Minibinder design against dTDP-4-dehydrorhamnose 3,5-epimerase

The target is a bacterial dTDP-4-dehydrorhamnose 3,5-epimerase.

Target sequence: MRFHQDDRGVRYCDIFPEIGKGDINVTIVYPGTIAAWHRHQKQDDYQIVVKGALKIGVCDKPKSEGGTVRWYFSSERSAKDGPIHIPAGMWHGSYNFTNEPAVLIYHITNKWDGTDEERMSIEDMGFDWRREMK

Starting binder sequence: MTLREWILAELGKTAAWLNPVLDQEEEAKEVFAYMLDQVKGKLLAQNPGPEEIAEFDEIAAELTGKFNAALARYLSDPDYTLDDIMEALKQ

Co-folded model of the target and the binder:
């Protein structure tokens, strides 16, 4: 990916390494929103936050089954480092912990067929998105 | 009020943004840097002179050093809290 910024604005070029099929989606995530947990068996996700900030979680299985989570802070500061890669089959979600909307752009490597989505509740997955104290 | 006092007041408004990331040192450092960027944006919107911008950058660098030290204590001391981190910035 290439990043350019000047007094006129910011440009992100060649964002997605596997662009050739699938879709590119834009989601505006409202403050305080937790959208988790989802997984897809037939697509990888490449996710980049171009405005605002999100906590992004990626994990293999529920905490009660010995699962571990990788947490990412993704924001307009980190966008120059390229998108986050979420492989097919990994549980994922996002949290807007700020008081401003966030703009998430993501590439899905296959067109979504309307059925390729599994869901698990925050409670069942067992990881704490909000972590308010030690 | 001084520029330093104003910066600390603005950081206080967004201190809770650190809560979800404090146990991940590099992510916490990035959230703090993001908080300072937001405060700098507010300063720049007031059309400050170059000396005030330079003073902001000096204070931001100082506060970043204090934050990194306080974060290290937070990660090693179970009784050290976010409130203690924010208080350390005022020292």
């Amino acid at each position: 990916m290439r990043f350019h910024q000047d007094d006129r604005g910011v440009r992100y070029c060649d964002i997605f390494p596997e662009i050739g099929k699938g879709d590119i989606n834009v989601t505006i995530v409202y403050p305080g929103t937790i959208a988790a947990w989802h997984r897809h068996q037939k697509q990888d996700d490449y996710q980049i936050v171009v405005k605002g900030a999100l906590k992004i979680g990626v994990c293999d299985k529920p905490k009660s089954e010995g699962g571990t989570v990788r947490w990412y802070f993704s924001s307009e500061r980190s966008a120059k480092d390229g998108p986050i890669h979420i492989p097919a089959g990994m549980w994922h979600g996002s949290y807007n912990f700020t008081n401003e909307p966030a703009v998430l752009i993501y590439h899905i490597t296959n067109k979504w067929d309307g059925t390729d989505e599994e869901r698990m509740s925050i409670e069942d997955m067992g990881f704490d998105w909000r972590r308010e104290m030690k | 009020m001084t520029l330093r006092e104003w910066i600390l007041a603005e950081l206080g408004k967004t201190a809770a943004w650190l809560n979800p990331v404090l146990d991940q040192e590099e992510e916490a450092k990035e959230v703090f840097a993001y908080m300072l960027d937001q405060v700098k944006g507010k300063l720049l919107a007031q059309n400050p002179g170059p000396e005030e911008i330079a003073e902001f950058d000096e204070i931001a660098a100082e506060l970043t050093g204090k934050f990194n030290a306080a974060l290290a204590r937070y990660l090693s001391d179970p009784d050290y809290t976010l409130d203690d981190i924010m208080e350390a910035l005022k020292q």

All structures and outcomes here are predictions, and none comes from a measurement.

The first step changes the binder from P to I at position 20 and L to A at position 22. P20, in helix 1, touches target K55, Y95 and F97 and hydrogen-bonds to K55 through its backbone; L22 has no steady contact. The variant ranks worse than the start. I20 loses Y95 and the hydrogen bond, which may account for the drop, though either substitution could be responsible.

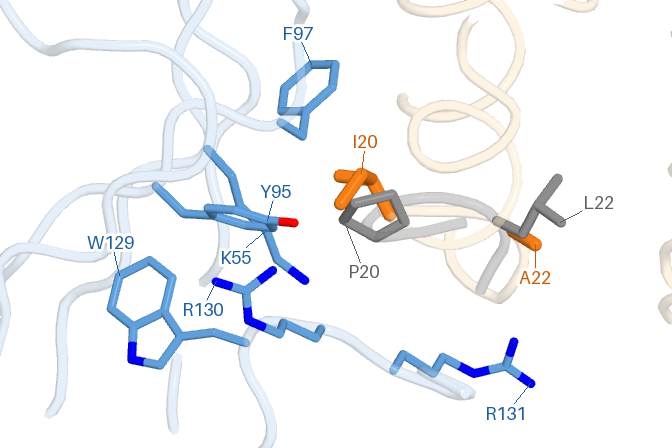
P to I at position 20 and L to A at position 22, with old side chains gray, new ones orange, and target residues including K55, Y95 and F97 blue. Throughout, dashed lines are the polar contacts of just the one model drawn; some don't hold up in repeat predictions, and the text doesn't count them.

Step 2 replaces the same proline alone, P to W at position 20. The modelled interface improves, and this becomes the working design. W20 keeps target K55 and F97 and reaches W71 and F73, while binder W17 gains a hydrogen bond to the target F97 backbone. Covering this aromatic patch with a large ring probably outweighs the lost bond to K55.

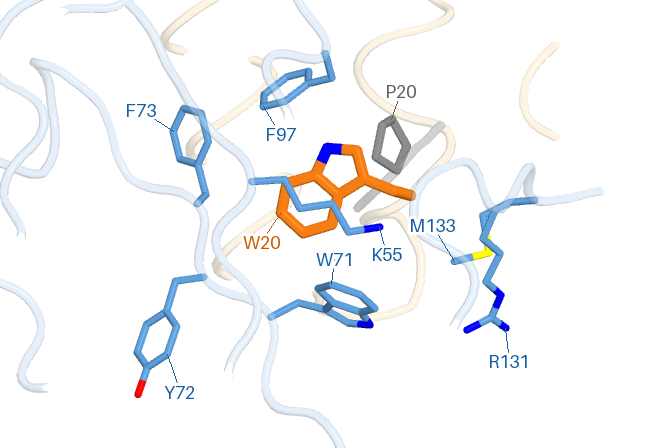
P to W at position 20, with target K55, W71, F73 and F97.

Step 3 combines W to Y at position 20, on that patch, with Y to H at position 74, where helix 3 grazes target M133 and K134. It scores far below the working design. The binder shifts, Y20 meets target Y95, F97 and R130 without reaching W71 or F73, and H74 has no steady contact. Uncovering part of the patch is a plausible cause, but the substitutions are not separated.

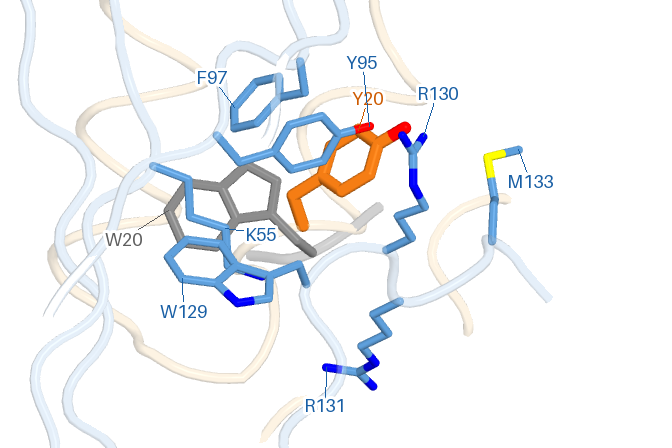
W to Y at position 20, with target K55, Y95, F97 and R130.

Step 4 is W to Q at position 17. W17, in helix 1, lies against target F97, T98 and N99 and bonds to the F97 backbone. Computed binding goes down sharply. Q17 touches only F97 and T98, and binder W20 loses target W71, suggesting that the broad indole also steadies its neighbors.

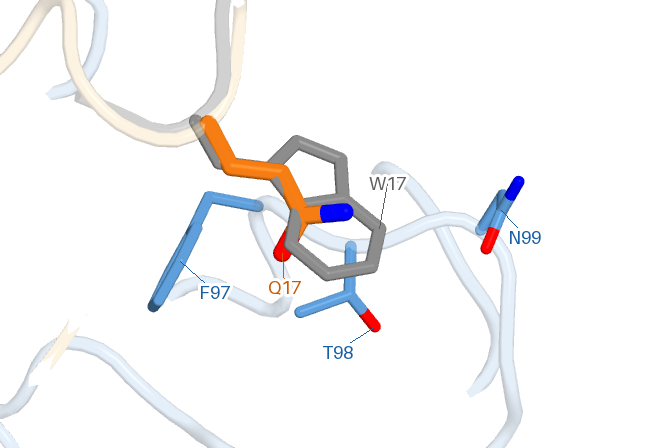
W to Q at position 17, with target F97, T98 and N99.

Step 5 pairs Q to E at position 24 with Y to L at position 34. Loop residue Q24 brushes target W71, while Y34 in helix 2 covers target G52, A53, F73, S75, E76 and R77. The modelled interface deteriorates greatly. E24 has no steady contact and L34 retains only R77. New hydrogen bonds from binder E30 and Q38 apparently cannot make up for the lost packing.

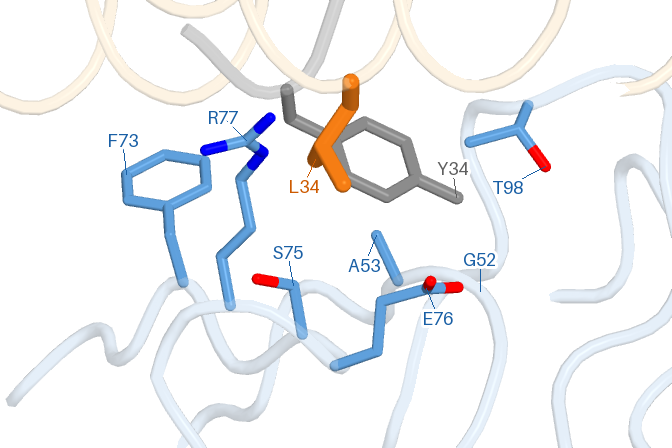
Y to L at position 34, with target G52, A53, F73 and R77.

Step 6 makes Y to F at position 34, on the same surface, and T to V at position 81, a loop residue touching target K134. The pair scores above the working design, and both are carried forward. Each new residue keeps its predecessor's partners, so the contacts do not explain the gain. Both remove a hydroxyl, which may make burial cheaper.

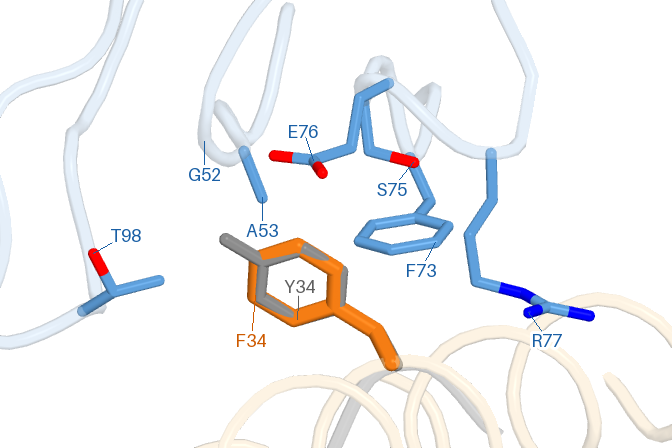
Y to F at position 34, with target G52, A53, F73 and R77.

Step 7 tries V to W at position 31 and F to L at position 34. Both old residues touch target F73, with F34 covering the surface beside it too. The variant ranks far worse. No reliable binding arrangement is predicted, so new contacts cannot be read; crowding at 31 and loss of the ring at 34 are both possible causes.

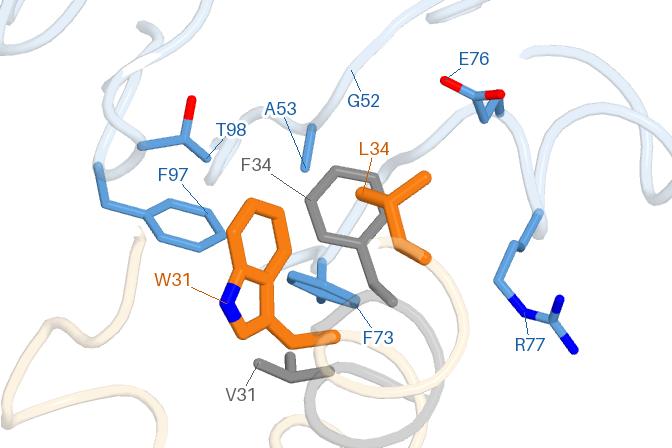
V to W at position 31 and F to L at position 34, with target A53, F73, R77 and F97.

Step 8 makes W to N at position 20 and V to T at position 81. W20 now spans target K55, W71, Y72, F73 and F97, and V81 touches K134. Computed binding goes down. N20 contacts target W71 and R131 and bonds to the W129 backbone, while T81 has no steady partner. Leaving most of the aromatic patch is a likely cost, although position 81 may contribute.

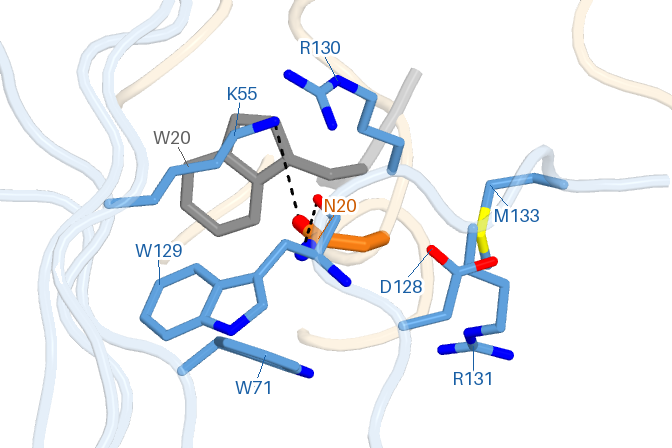
W to N at position 20, with target K55, W71, W129 and R131.

Step 9 also makes W to N at position 20, this time with V to F at position 21, a helix 1 residue without steady target contact. The result ranks better and becomes the working design. F21 takes over target K55, W71, Y72, F73 and F97, N20 bonds to K55 through its backbone, and binder Q24 bonds to the target W71 backbone. Comparison with step 8 suggests that asparagine suits position 20 once a neighbor supplies the ring.

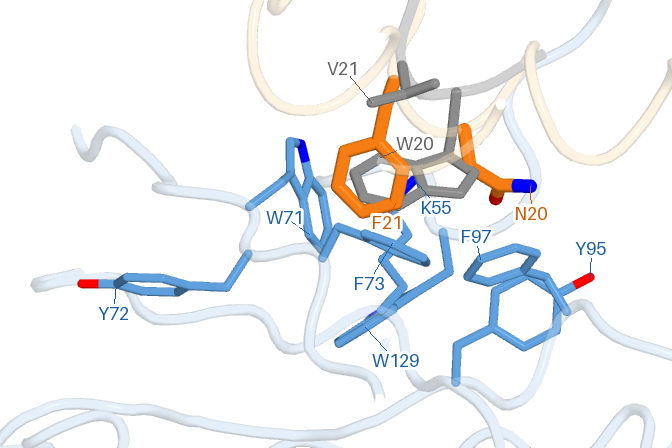
W to N at position 20 and V to F at position 21, with target K55, W71, Y72, F73 and F97.

Step 10 is V to I at position 31, where helix 2 rests on target F73. It scores below the working design. I31 adds target F97, while binder L82 loses target M133. The contacts give no clear reason, though space here may be tight.

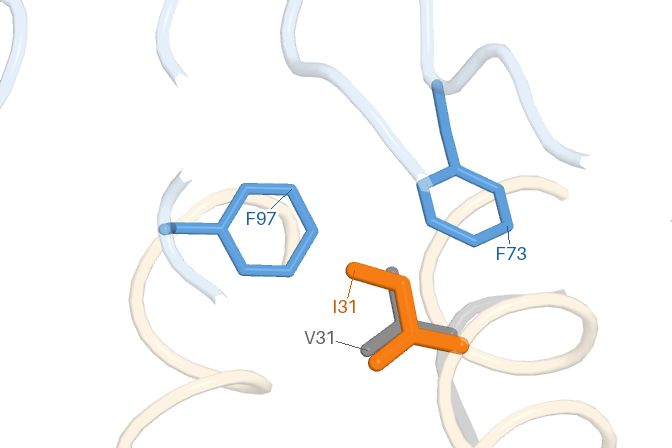
V to I at position 31, with target F73 and F97.

In step 11, Q to R at position 24 replaces the loop residue bonded to the target W71 backbone. The modelled interface deteriorates. R24 keeps that bond, and binder L82 again loses target M133. The added charge finds no new partner, but the local contacts do not explain the decline.

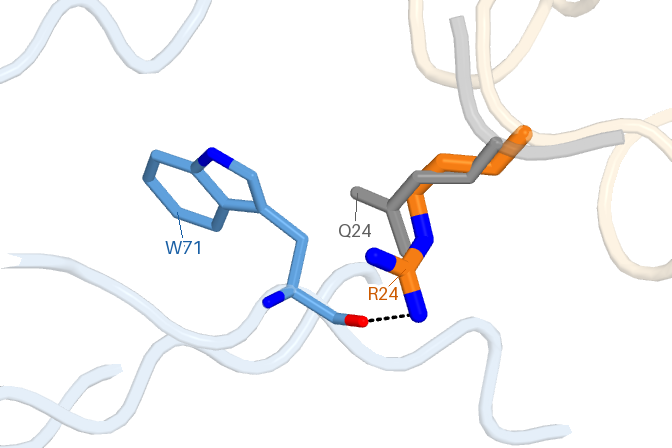
Q to R at position 24, with target W71.

Step 12 combines D to I at position 37 with Y to W at position 80. D37 in helix 2 forms a salt bridge with target R77, and loop residue Y80 skims K134. Computed binding goes down. I37 touches R77 without pairing its charge, binder F34 loses R77, and W80 remains marginal. The missing salt bridge is the likelier cause.

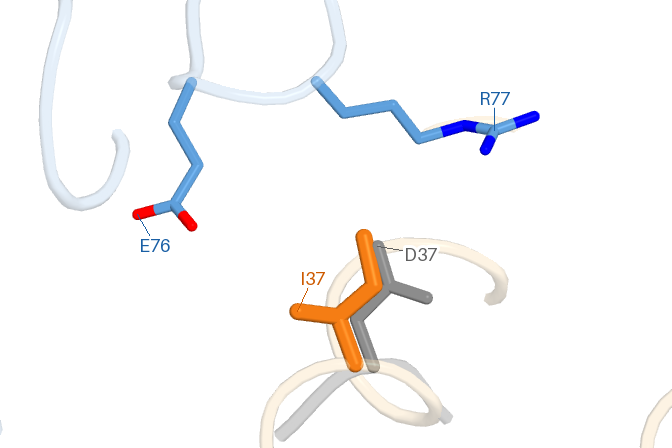
D to I at position 37, with target E76 and R77.

Step 13 makes N to D at position 20, beside target K55 and F97, and V to L at position 31, on target F73. It ranks far worse. D20 gains a salt bridge with K55 and a bond to the target R131 backbone, but gives up F97 and its own backbone bond to K55. L31 adds F97, and binder F21 loses target W71. Either substitution may disturb the seating of that ring.

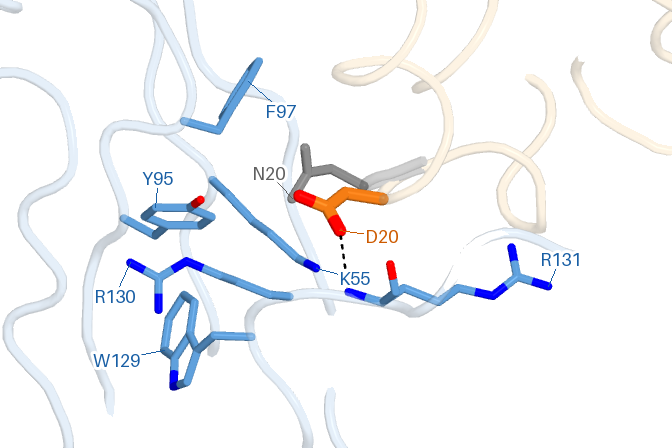
N to D at position 20, with target K55, F97 and R131.

Step 14 is Y to L at position 74. Y74 touches target K134 and bonds to it through its backbone. Computed binding is essentially unchanged, and the working design keeps Y74. L74 has no steady contact, so this interaction appears to contribute little.

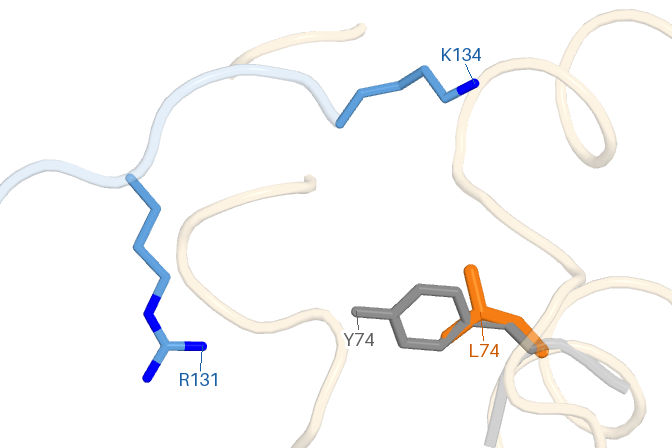
Y to L at position 74, with target R131 and K134.

Step 15 pairs F to W at position 21, on the aromatic patch, with D to L at position 23, a loop residue salt-bridged to target R131. The modelled interface deteriorates severely. W21 misses target W71, L23 moves to target E132, M133 and K134, and binder W17 and Q24 lose their bonds to the target backbone. The bigger ring may fit poorly, or the lost charge pair may let the loop shift.

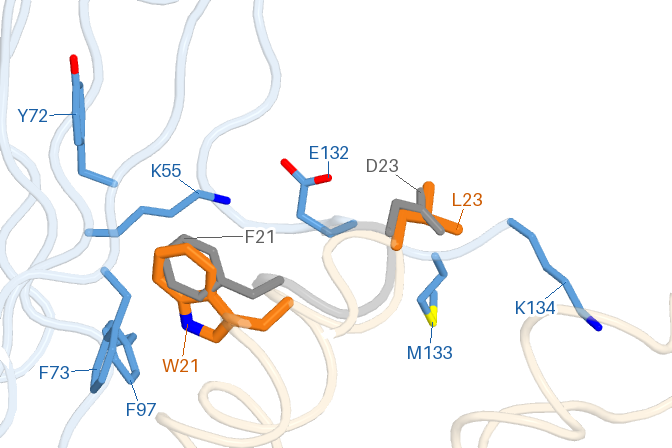
F to W at position 21 and D to L at position 23, with target K55, F73, F97, E132 and M133.

Step 16, W to T at position 17, replaces the ring lying along target F97, T98 and N99. The variant scores far below the working design. T17 touches only F97, without the hydrogen bond. As with glutamine, a smaller side chain seems unable to match the indole's combination of broad surface and hydrogen-bond donor.

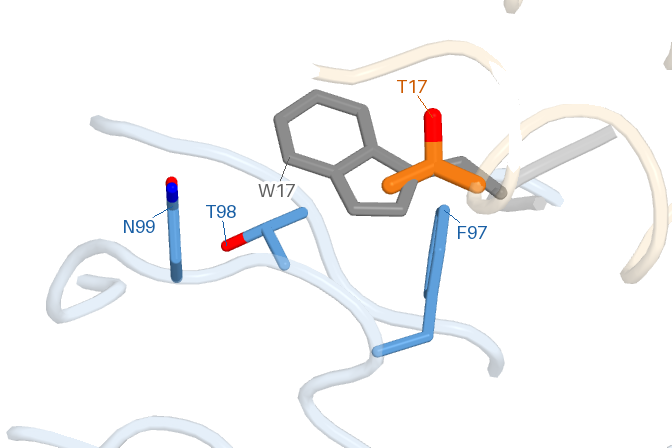
W to T at position 17, with target F97, T98 and N99.

Step 17 makes N to W at position 19, where helix 1 touches target M133, and D to T at position 23, the partner of target R131. It ranks worse. Both new residues hydrogen-bond to target E132 and touch M133, but the salt bridge disappears, as do the contacts of binder V81 and L82. Extra bonds to the target's probably flexible tail seem a poor exchange.

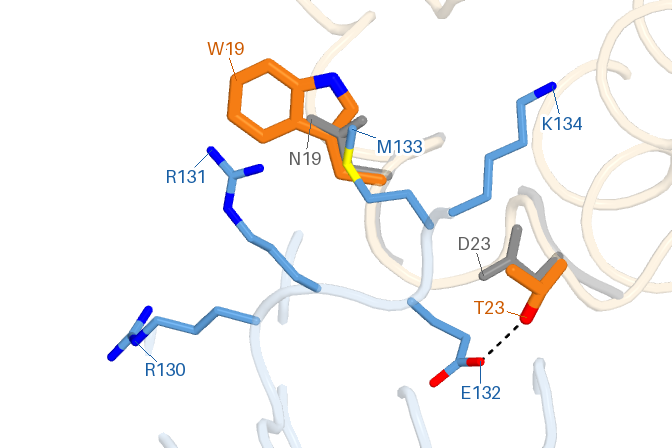
N to W at position 19 and D to T at position 23, with target R131, E132, M133 and K134.

Step 18 is P to A at position 78, a loop residue in faint contact with target K134. It scores about level with the working design and is not kept. A78 has no steady contact, consistent with a peripheral role. Binder L82 loses target M133 here too, so that loss alone is unlikely to explain earlier declines.

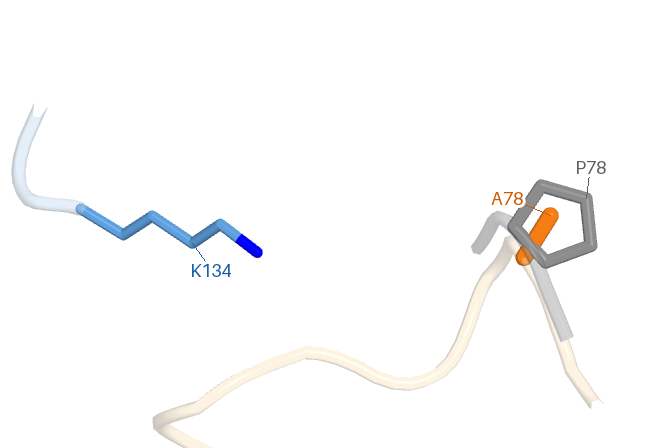
P to A at position 78, with target K134.

Step 19 is N to K at position 20, where N20 touches target K55 and F97. Computed binding goes down. K20 keeps its backbone bond to K55 and reaches target Y95 and R130, while binder W17 loses target N99. A positive charge near K55 and R130 may be unfavorable despite the added contacts.

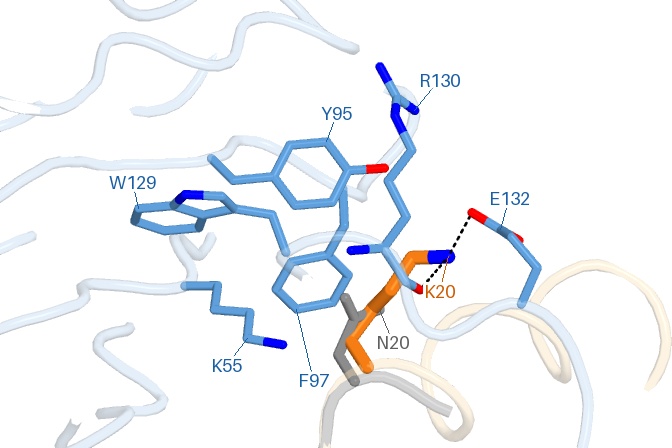
N to K at position 20, with target K55, Y95, F97 and R130.

The best design is the one from step 9, which ranks far better than the start and has a confidently predicted interface. It carries P to N at position 20, V to F at position 21, Y to F at position 34 and T to V at position 81.

Final binder sequence: MTLREWILAELGKTAAWLNNFLDQEEEAKEVFAFMLDQVKGKLLAQNPGPEEIAEFDEIAAELTGKFNAALARYLSDPDYVLDDIMEALKQ

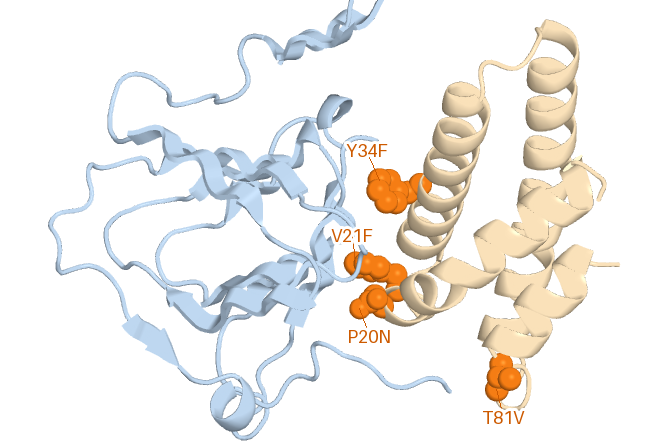
The final complex, with the target pale blue, the binder pale orange and side chains that differ from the start as orange spheres.

Against this target, the predictions favor three aromatic anchors on the binder: tryptophan at 17 along target F97 to N99, phenylalanine at 21 across target K55, W71, Y72, F73 and F97, and phenylalanine at 34 over target G52, A53, F73 and S75 to R77. Around them, they favor a small neutral asparagine at 20 when F21 is present, glutamine at 24 and a compact valine at 31. Aspartates at 23 and 37, paired with target R131 and R77, appear worth keeping, although they are only replaced alongside other substitutions. Valine at 81 likewise is never tested alone, while binder positions 74 and 78 tolerate the substitutions tried.

The predictions disfavor smaller residues at 17, leucine at 34, larger residues at 31 and charge at 20 or 24. They also argue against trading aromatic coverage or existing salt bridges for extra hydrogen bonds and contacts with the target's tail.